Editing a nanobody against plant prefoldin

The starting design is a nanobody of 114 residues that lays its CDR2 along a strand of its target, prefoldin from flowering plants (Mesangiospermae), while CDR1 and CDR3 rest on a helix. All structures and changes in binding described here come from computation, and none has been checked by experiment.

Target, possibly a single domain: MAFTATASSSSGPTNKASAAADPKVGLLRELKSHEIAVDELNHLPSSRAVYQRNGNLFFRMTIQKATAMEQRELDSAKAKLKVLDASS

Starting design: QVQLVESGGGLVQAEGSLRLSCLVSGDTFIYGSFGWYRQAPGKQREFVARIYSHNFIIYADSVRGRFTISKDNSKKTLYLQMGSLQPEDTAVYYCRLSYYGSYWGQGTQVTVSS

Predicted structure:
């Protein structure tokens, strides 16, 4: 059962409903997204070009750079999770 | 549970274009990693394109410059715009979601006649 949809009754739904009822759930989903990206990028040939879409523009970069960017985001999400766990 | 449904396949002449769609049910669309794969008769399923978080996009060399992957989060739909189609692009095309496992659609047939 998805725990985000059923847990929003006590939190102000107008300002937090789209971010999930529990900020830890949103952070865990973000963390998983970055884990998937790092894992999949590490399994690609190092010569494969990566494109990042930003609006109407595409930026070409290396697998190594894309992986480093995703790893940085993963580390940031893990750090945020530690803060939430320590303050609970 | 997650369901993926491909559509948009069909018969097209060489140098033609098609747009494939993959409608995704469930709550995972925003956070998942998505891709298109294809399988021609007698061949192994092969990677075509993937899109990750932060809109990182990777293409197989054989389709780069001709195919474009994109997503519409509001419609929970993954797209593959295919241009400059050639007979070797003939295959069943599958969408795939990576999120706590792999989920595959049933496939949509693309046939490119010469």
């Amino acid at each position: 059962m998805a725990f985000t949809a059923t847990a929003s009754s006590s939190s102000g739904p107008t300002n937090k409903a789209s971010a999930a009822a529990d900020p830890k759930v949103g952070l865990l989903r973000e963390l998983k997204s970055h884990e998937i990206a790092v894992d999949e990028l590490n399994h690609l040939p190092s010569s494969r070009a990566v494109y990042q879409r930003n609006g109407n523009l595409f930026f070409r970069m290396t697998i190594q750079k894309a992986t480093a960017m995703e790893q940085r985001e993963l580390d940031s999400a893990k750090a945020k999770l530690k803060v939430l766990d320590a303050s609970s | 549970q997650v369901q993926l449904v491909e559509s948009g396949g069909g018969l097209v002449q060489a140098e033609g274009s098609l747009r494939l769609s993959c409608l995704v049910s469930g709550d995972t669309f925003i956070y998942g990693s998505f891709g298109w794969y294809r399988q021609a008769p007698g061949k192994q399923r092969e990677f075509v394109a993937r899109i990750y978080s932060h809109n990182f996009i990777i293409y197989a060399d054989s389709v780069r410059g001709r195919f474009t992957i994109s997503k519409d989060n509001s419609k929970k739909t993954l797209y593959l715009q295919m241009g400059s189609l050639q007979p070797e692009d003939t295959a069943v095309y599958y969408c795939r979601l990576s999120y706590y496992g792999s989920y595959w659609g049933q496939g949509t047939q693309v046939t490119v006649s010469s």

Numbering is sequential along each chain, without an antibody scheme. The binder's N55 and I57 pair backbone to backbone with target R53 and Y51, and its F56 nestles between that strand and the helix carrying target E70. Target E40 forms a salt bridge with binder R50 and hydrogen bonds with binder S33, Y52 and S98. Every edit is to the binder, and each mutant is compared with the working design, the best so far.

What do I57->Y in CDR2 and Y99->I in CDR3 do?

Result: Predicted binding is unchanged, so the working design stands. Y57 keeps the backbone pairing and extends its packing from target Y51 to R53 and F58. I99 still touches target I36 but loses K32, so gains and losses may cancel.

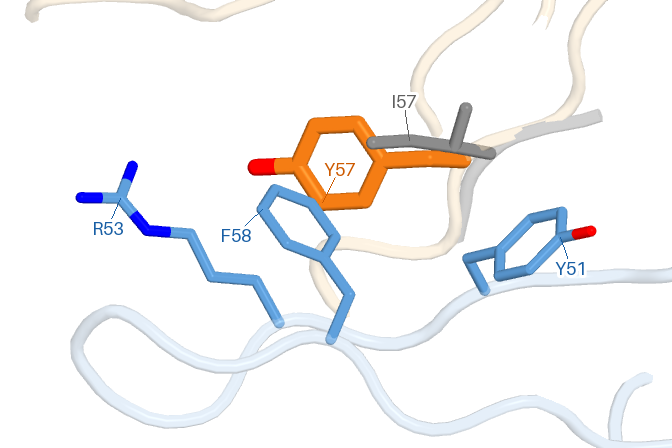
I57->Y, with the old side chain gray, the new one orange and target Y51, R53 and F58 blue. In every panel, a dashed line is a polar contact in that particular model; a bond that most other predictions lack is treated as absent in the text.

How does N55->G in CDR2 fare alongside S98->Y in CDR3?

Result: The pair is predicted to be very harmful and is dropped. N55 lay against target R53, and S98 hydrogen-bonded to target E40. No reliable pose emerges, but glycine may loosen the paired backbone, and tyrosine may be too bulky.

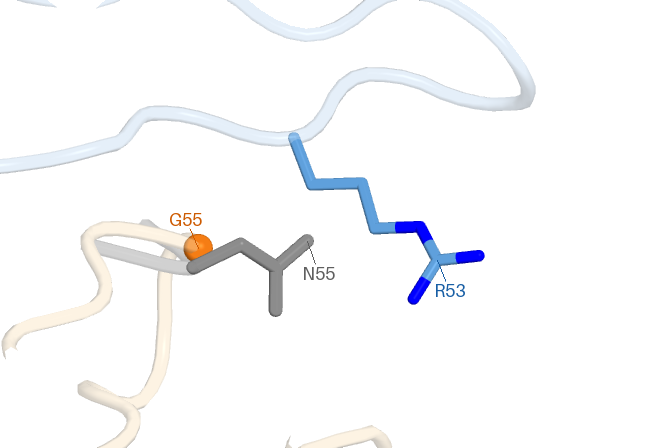
N55->G beside target R53.

What follows from R50->Y and S53->D, both in CDR2?

Result: Predicted binding is greatly reduced, and neither is kept. The placement is uncertain, though charge offers a likely reason. Tyrosine cannot replace the salt bridge to target E40, and aspartate puts a negative charge where serine hydrogen-bonded to acidic target E70.

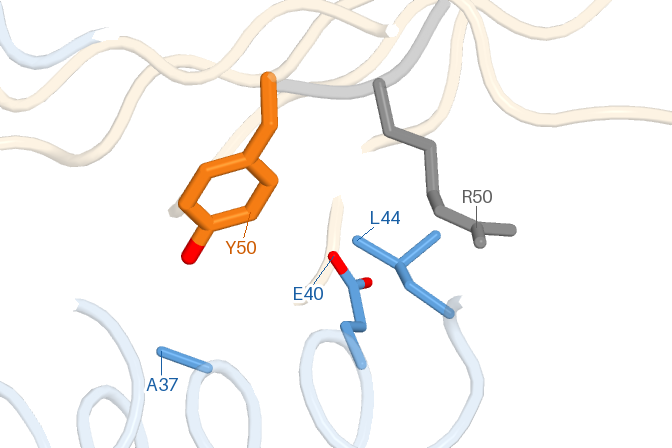
R50->Y near target A37, E40 and L44.

What happens with F56->W and I57->F in CDR2?

Result: These edits are predicted to diminish binding and are discarded. F56 filled a pocket lined by target V50, Q52, M61, A66, M69 and E70, while I57 paired with target Y51. Tryptophan may overfill that pocket, but there is no dependable pose to check.

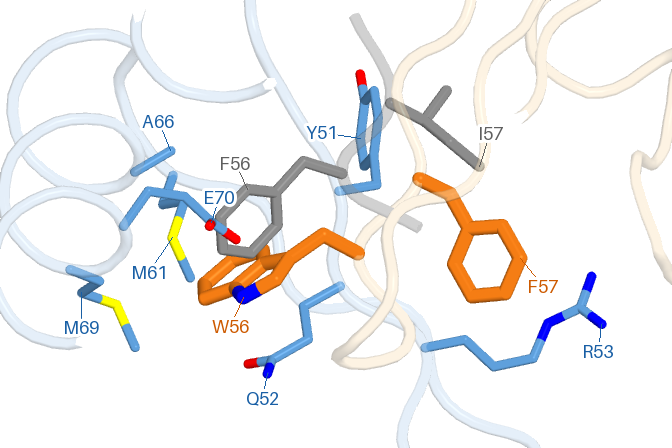
F56->W and I57->F among target Y51, Q52, M61 and M69.

What about S53->I and Y59->P in CDR2?

Result: They are predicted to be harmless, but are not adopted. I53 trades the hydrogen bond to target E70 for packing on target S33, and P59 touches target Y51 as tyrosine did. That hydrogen bond appears replaceable.

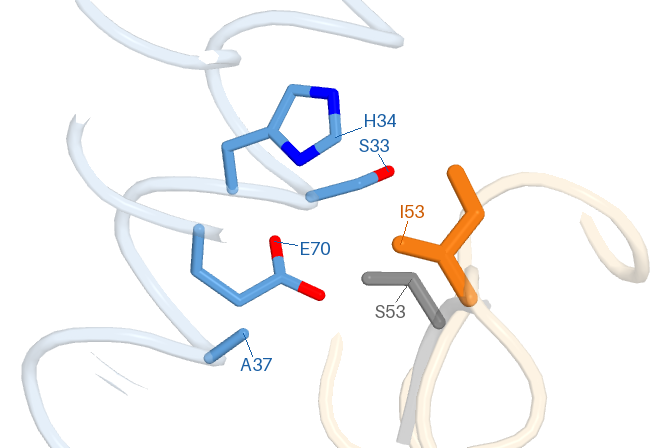
S53->I near target S33, A37 and E70.

How does the design respond to Y52->R and Y59->W in CDR2?

Result: The modelled interface deteriorates, and both are set aside. Y52 rested on target A37 and E40 and hydrogen-bonded to the latter, while Y59 touched target Y51. The new pose is unclear, but flexible arginine may substitute poorly for a flat ring despite its favorable charge.

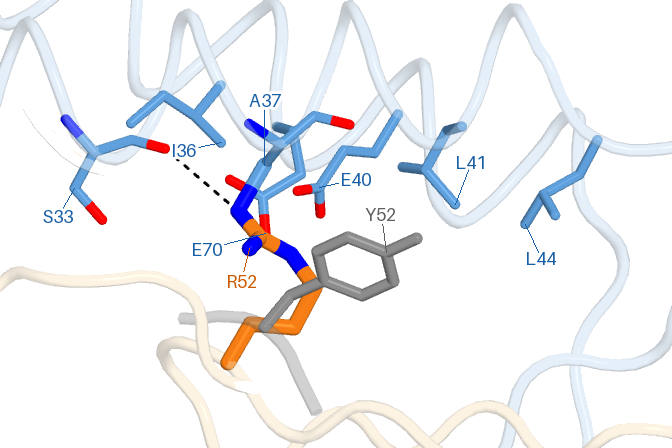
Y52->R near target A37, E40 and E70.

What comes of Y59->F in CDR2 with Y100->K in CDR3?

Result: Predicted binding holds steady, and the working design stays. The pose shifts, yet F59 retains target Y51 and adds a backbone hydrogen bond to target R48. K100 lies against target K32 as the ring did. Neither tyrosine hydroxyl seems essential.

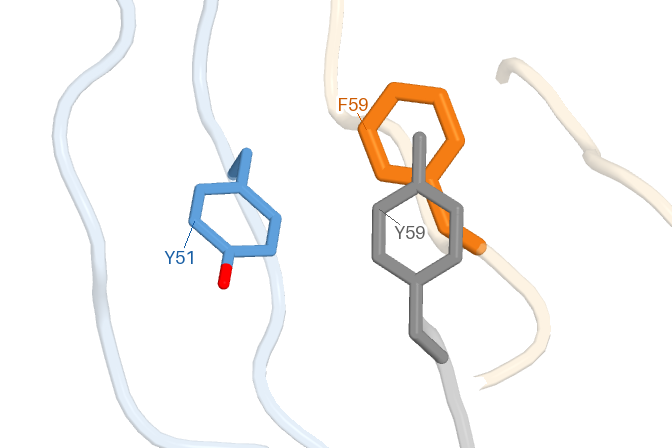
Y59->F against target Y51.

What is the effect of Y59->M in CDR2 and S98->W in CDR3?

Result: Predicted binding is reduced, so neither carries forward. The old residues contacted target Y51 and E40 respectively, and the mutant cannot be placed with confidence. Since position 59 has accepted quite different shapes, tryptophan in place of a small serine is the likelier problem.

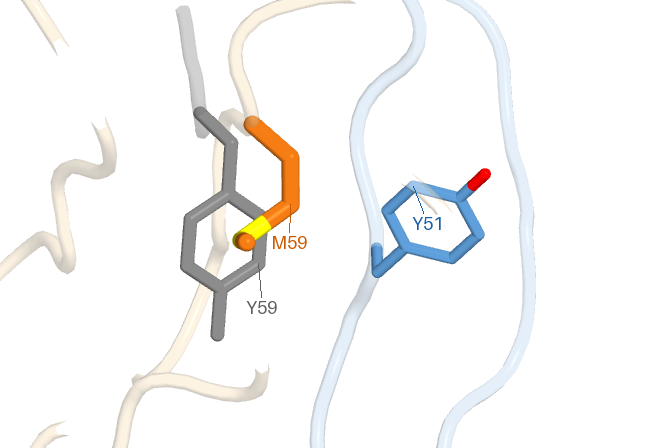
Y59->M beside target Y51.

Where do Y31->S in CDR1 and S53->R in CDR2 lead?

Result: The combination is predicted to be harmful and is left behind. Serine removes the ring that covered target R29 and E30, and arginine may be too long for the spot beside target E70. Without a trustworthy pose, both explanations remain tentative.

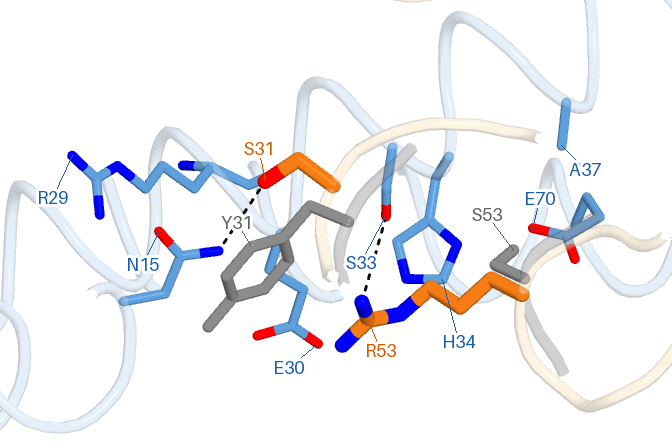
Y31->S and S53->R near target R29, E30 and E70.

What do F56->L in CDR2 and S98->Q in CDR3 bring?

Result: Predicted binding is improved, and this mutant becomes the working design. L56 keeps target V50, Q52, M61 and E70 but releases A66 and M69. Q98 gives up the hydrogen bond to target E40 and packs against target I36. Leucine may fit more comfortably, or glutamine's reach may help, but their effects cannot be separated.

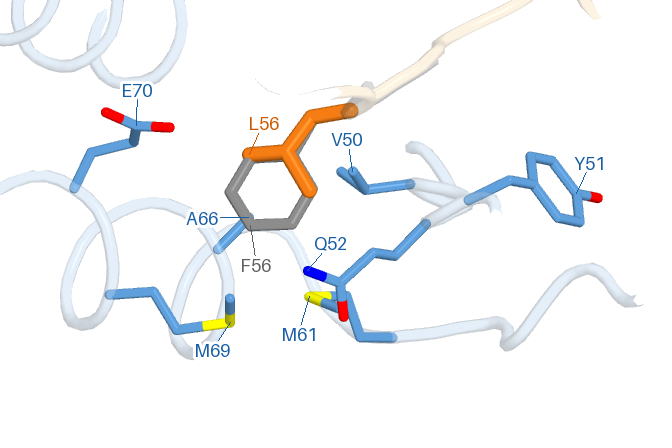
F56->L among target V50, Q52, M61 and E70.

How do L56->P in CDR2 and Y99->R in CDR3 perform?

Result: They are predicted to diminish binding sharply and are rejected. No convincing pose forms. Proline probably distorts the paired backbone and underfills the pocket around target M61, while arginine brings positive charge to where tyrosine lay on target K32.

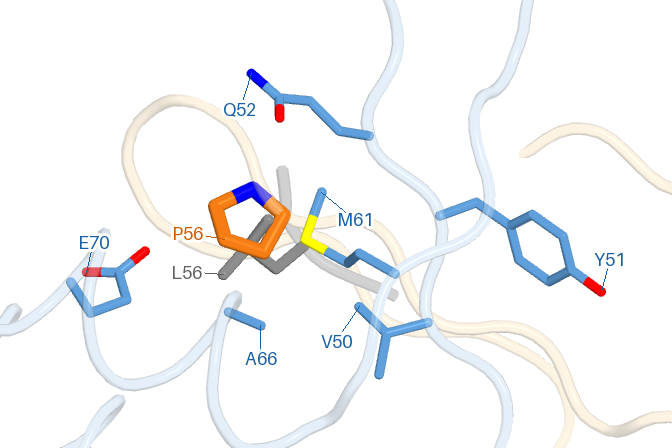
L56->P near target V50, Q52 and M61.

What happens when Y52->R in CDR2 accompanies R96->G in CDR3?

Result: The modelled interface deteriorates badly, and the working design is retained. In that design, R96 forms a salt bridge with target E40 and Y52 hydrogen-bonds to it. Removing both plausibly undermines this anchor, though the mutant's position is unresolved.

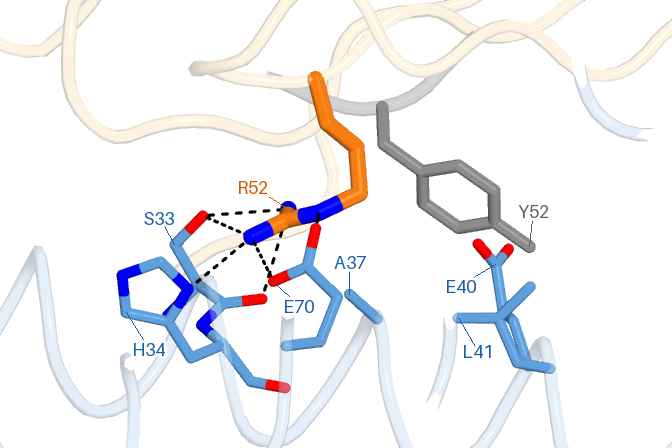
Y52->R beside target A37, E40 and L41.

What do I57->L in CDR2 and Y99->F in CDR3 change?

Result: The pair is predicted to boost binding, and both join the working design. Here I57 packed only on target F58, whereas L57 reaches Y51 too, with the backbone pairing intact. F99 adds target R29 to K32. These small changes seem to improve the fit against aromatic rings and the hydrocarbon stems of basic residues.

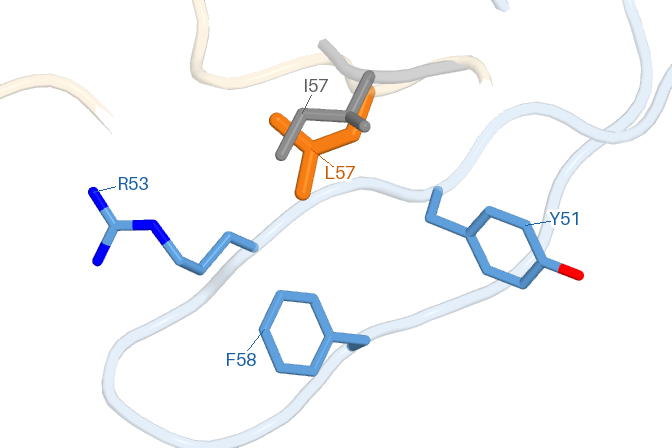
I57->L against target Y51, R53 and F58.

What if L56->F and L57->I restore the original CDR2 residues?

Result: Predicted binding is reduced, so both leucines stay. F56 regains target A66 and M69, and I57 has the same partners as leucine, so the contacts do not explain the loss. At least one leucine evidently matters, and touching more residues need not mean a better fit.

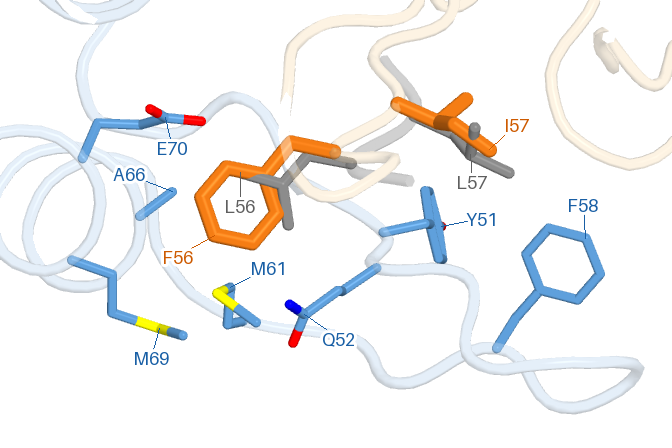
L56->F and L57->I near target Y51, F58, M61 and M69.

How does N55->G in CDR2 fare with Q98->G in CDR3?

Result: This mutant is predicted to be severely harmful and is abandoned. The pose moves. G55 keeps its backbone bond to target R53 but loses the packing, and G98 leaves target I36 and only grazes E40. Both loops probably lose support and become more flexible.

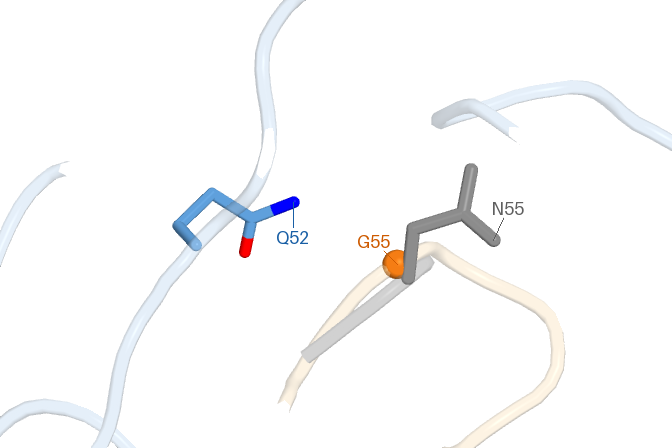
N55->G near target Q52, with the old binder overlaid on the new pose.

What follows from G32->Q in CDR1 and L57->I in CDR2?

Result: The modelled interface deteriorates, and neither edit is taken up. Q32 loses glycine's backbone hydrogen bond to target S33, and the binder's own S33 loses its bond to target E40. I57 no longer reaches target F58. A side chain at 32 may displace CDR1, though isoleucine could share responsibility.

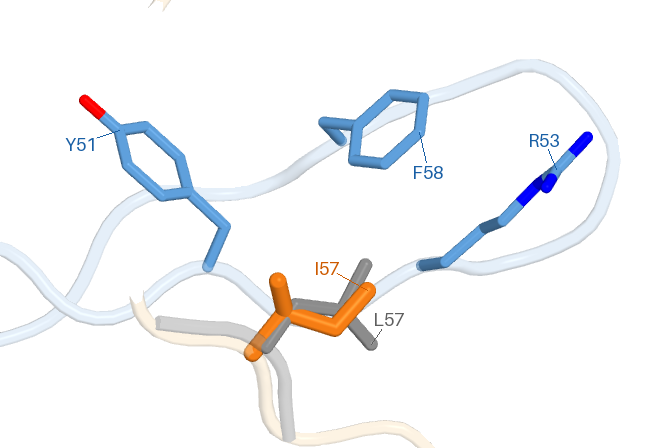
L57->I beside target Y51, R53 and F58.

What about Y52->R in CDR2 with Y100->E in CDR3?

Result: Predicted binding is much reduced, and both tyrosines remain. In a shifted pose, R52 leaves target E40 and L41 to hydrogen-bond with target S33 and form a salt bridge with E70. E100 merely brushes target K32 and I36. Every mutant with R52 has lost ground, suggesting that the ring at E40 matters, although the edit never appears alone.

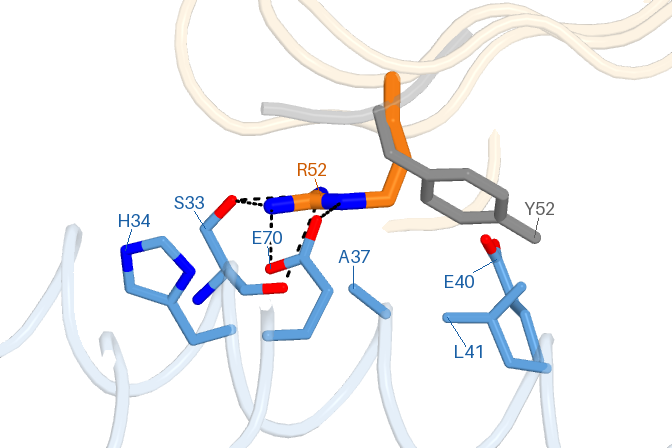
Y52->R among target S33, A37, E40 and E70.

What do I30->S and F34->L in CDR1 do?

Result: They are predicted to be helpful and enter the working design. Neither position has a lasting target contact before or after, so any effect is presumably indirect, perhaps through loop shape. Elsewhere, binder D61 gains a salt bridge with target R48 and binder R50 adds packing on E40, while L56 loses target E70.

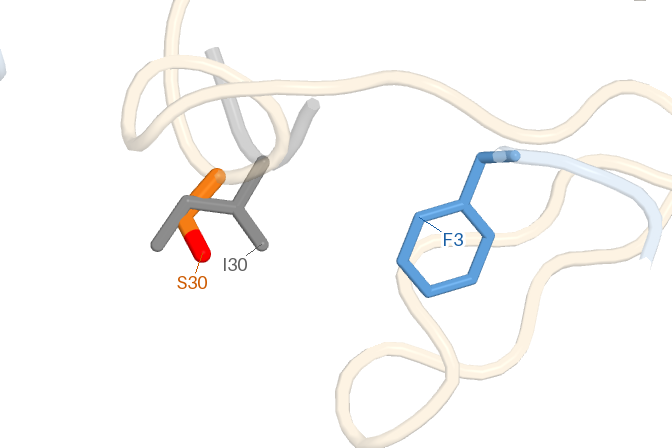
I30->S with target F3.

What comes of R50->K and Y59->F in CDR2?

Result: Predicted binding is unchanged, and the working design stands. K50 preserves the salt bridge to target E40 without arginine's packing, and F59 still touches target Y51. A few other contacts lapse, including binder D61's salt bridge, at little apparent cost. Positive charge seems to be the main need at 50.

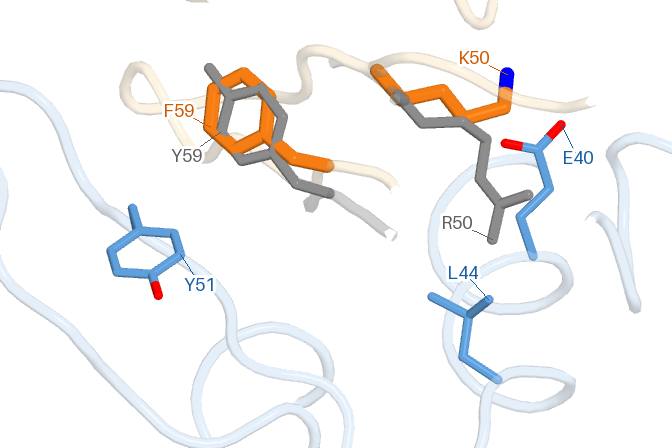
Y59->F and R50->K near target Y51, E40 and L44.

The best design overall carries I30->S, F34->L, F56->L, I57->L, S98->Q and Y99->F. Its predicted binding is greatly improved over the start, and its interface is modelled with confidence.

Final design: QVQLVESGGGLVQAEGSLRLSCLVSGDTFSYGSLGWYRQAPGKQREFVARIYSHNLLIYADSVRGRFTISKDNSKKTLYLQMGSLQPEDTAVYYCRLQFYGSYWGQGTQVTVSS

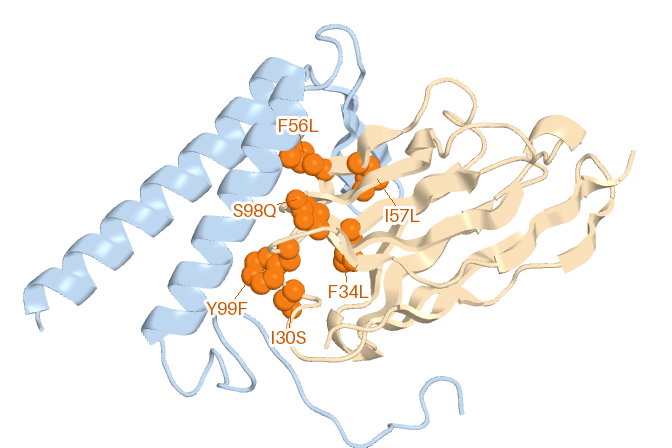
The final complex, with target pale blue, binder pale orange and side chains that differ from the start as orange spheres.

Because the edits come in pairs, preferences at single positions are inferences. Along the target's strand, the predictions favor backbone pairing from binder N55 and L57, with medium hydrophobic side chains: L56 in the pocket by target V50 and M61, and L57 against target Y51 and F58. Around target E40, they favor arginine or lysine at binder 50, supported by Y52, S33 and R96. Further along that helix, they favor rings at binder 31 and 99 against target R29, E30 and K32, glycine at binder 32, and glutamine at 98 against target I36. Binder 59 is comparatively tolerant.

The predictions argue against glycine at binder 55, proline or tryptophan at 56, arginine at 52 or 99, a charged residue at 53, glutamate at 100, and either large rings or glycine at 98. They favor modest changes of shape that preserve the strand pairing and the cluster around target E40.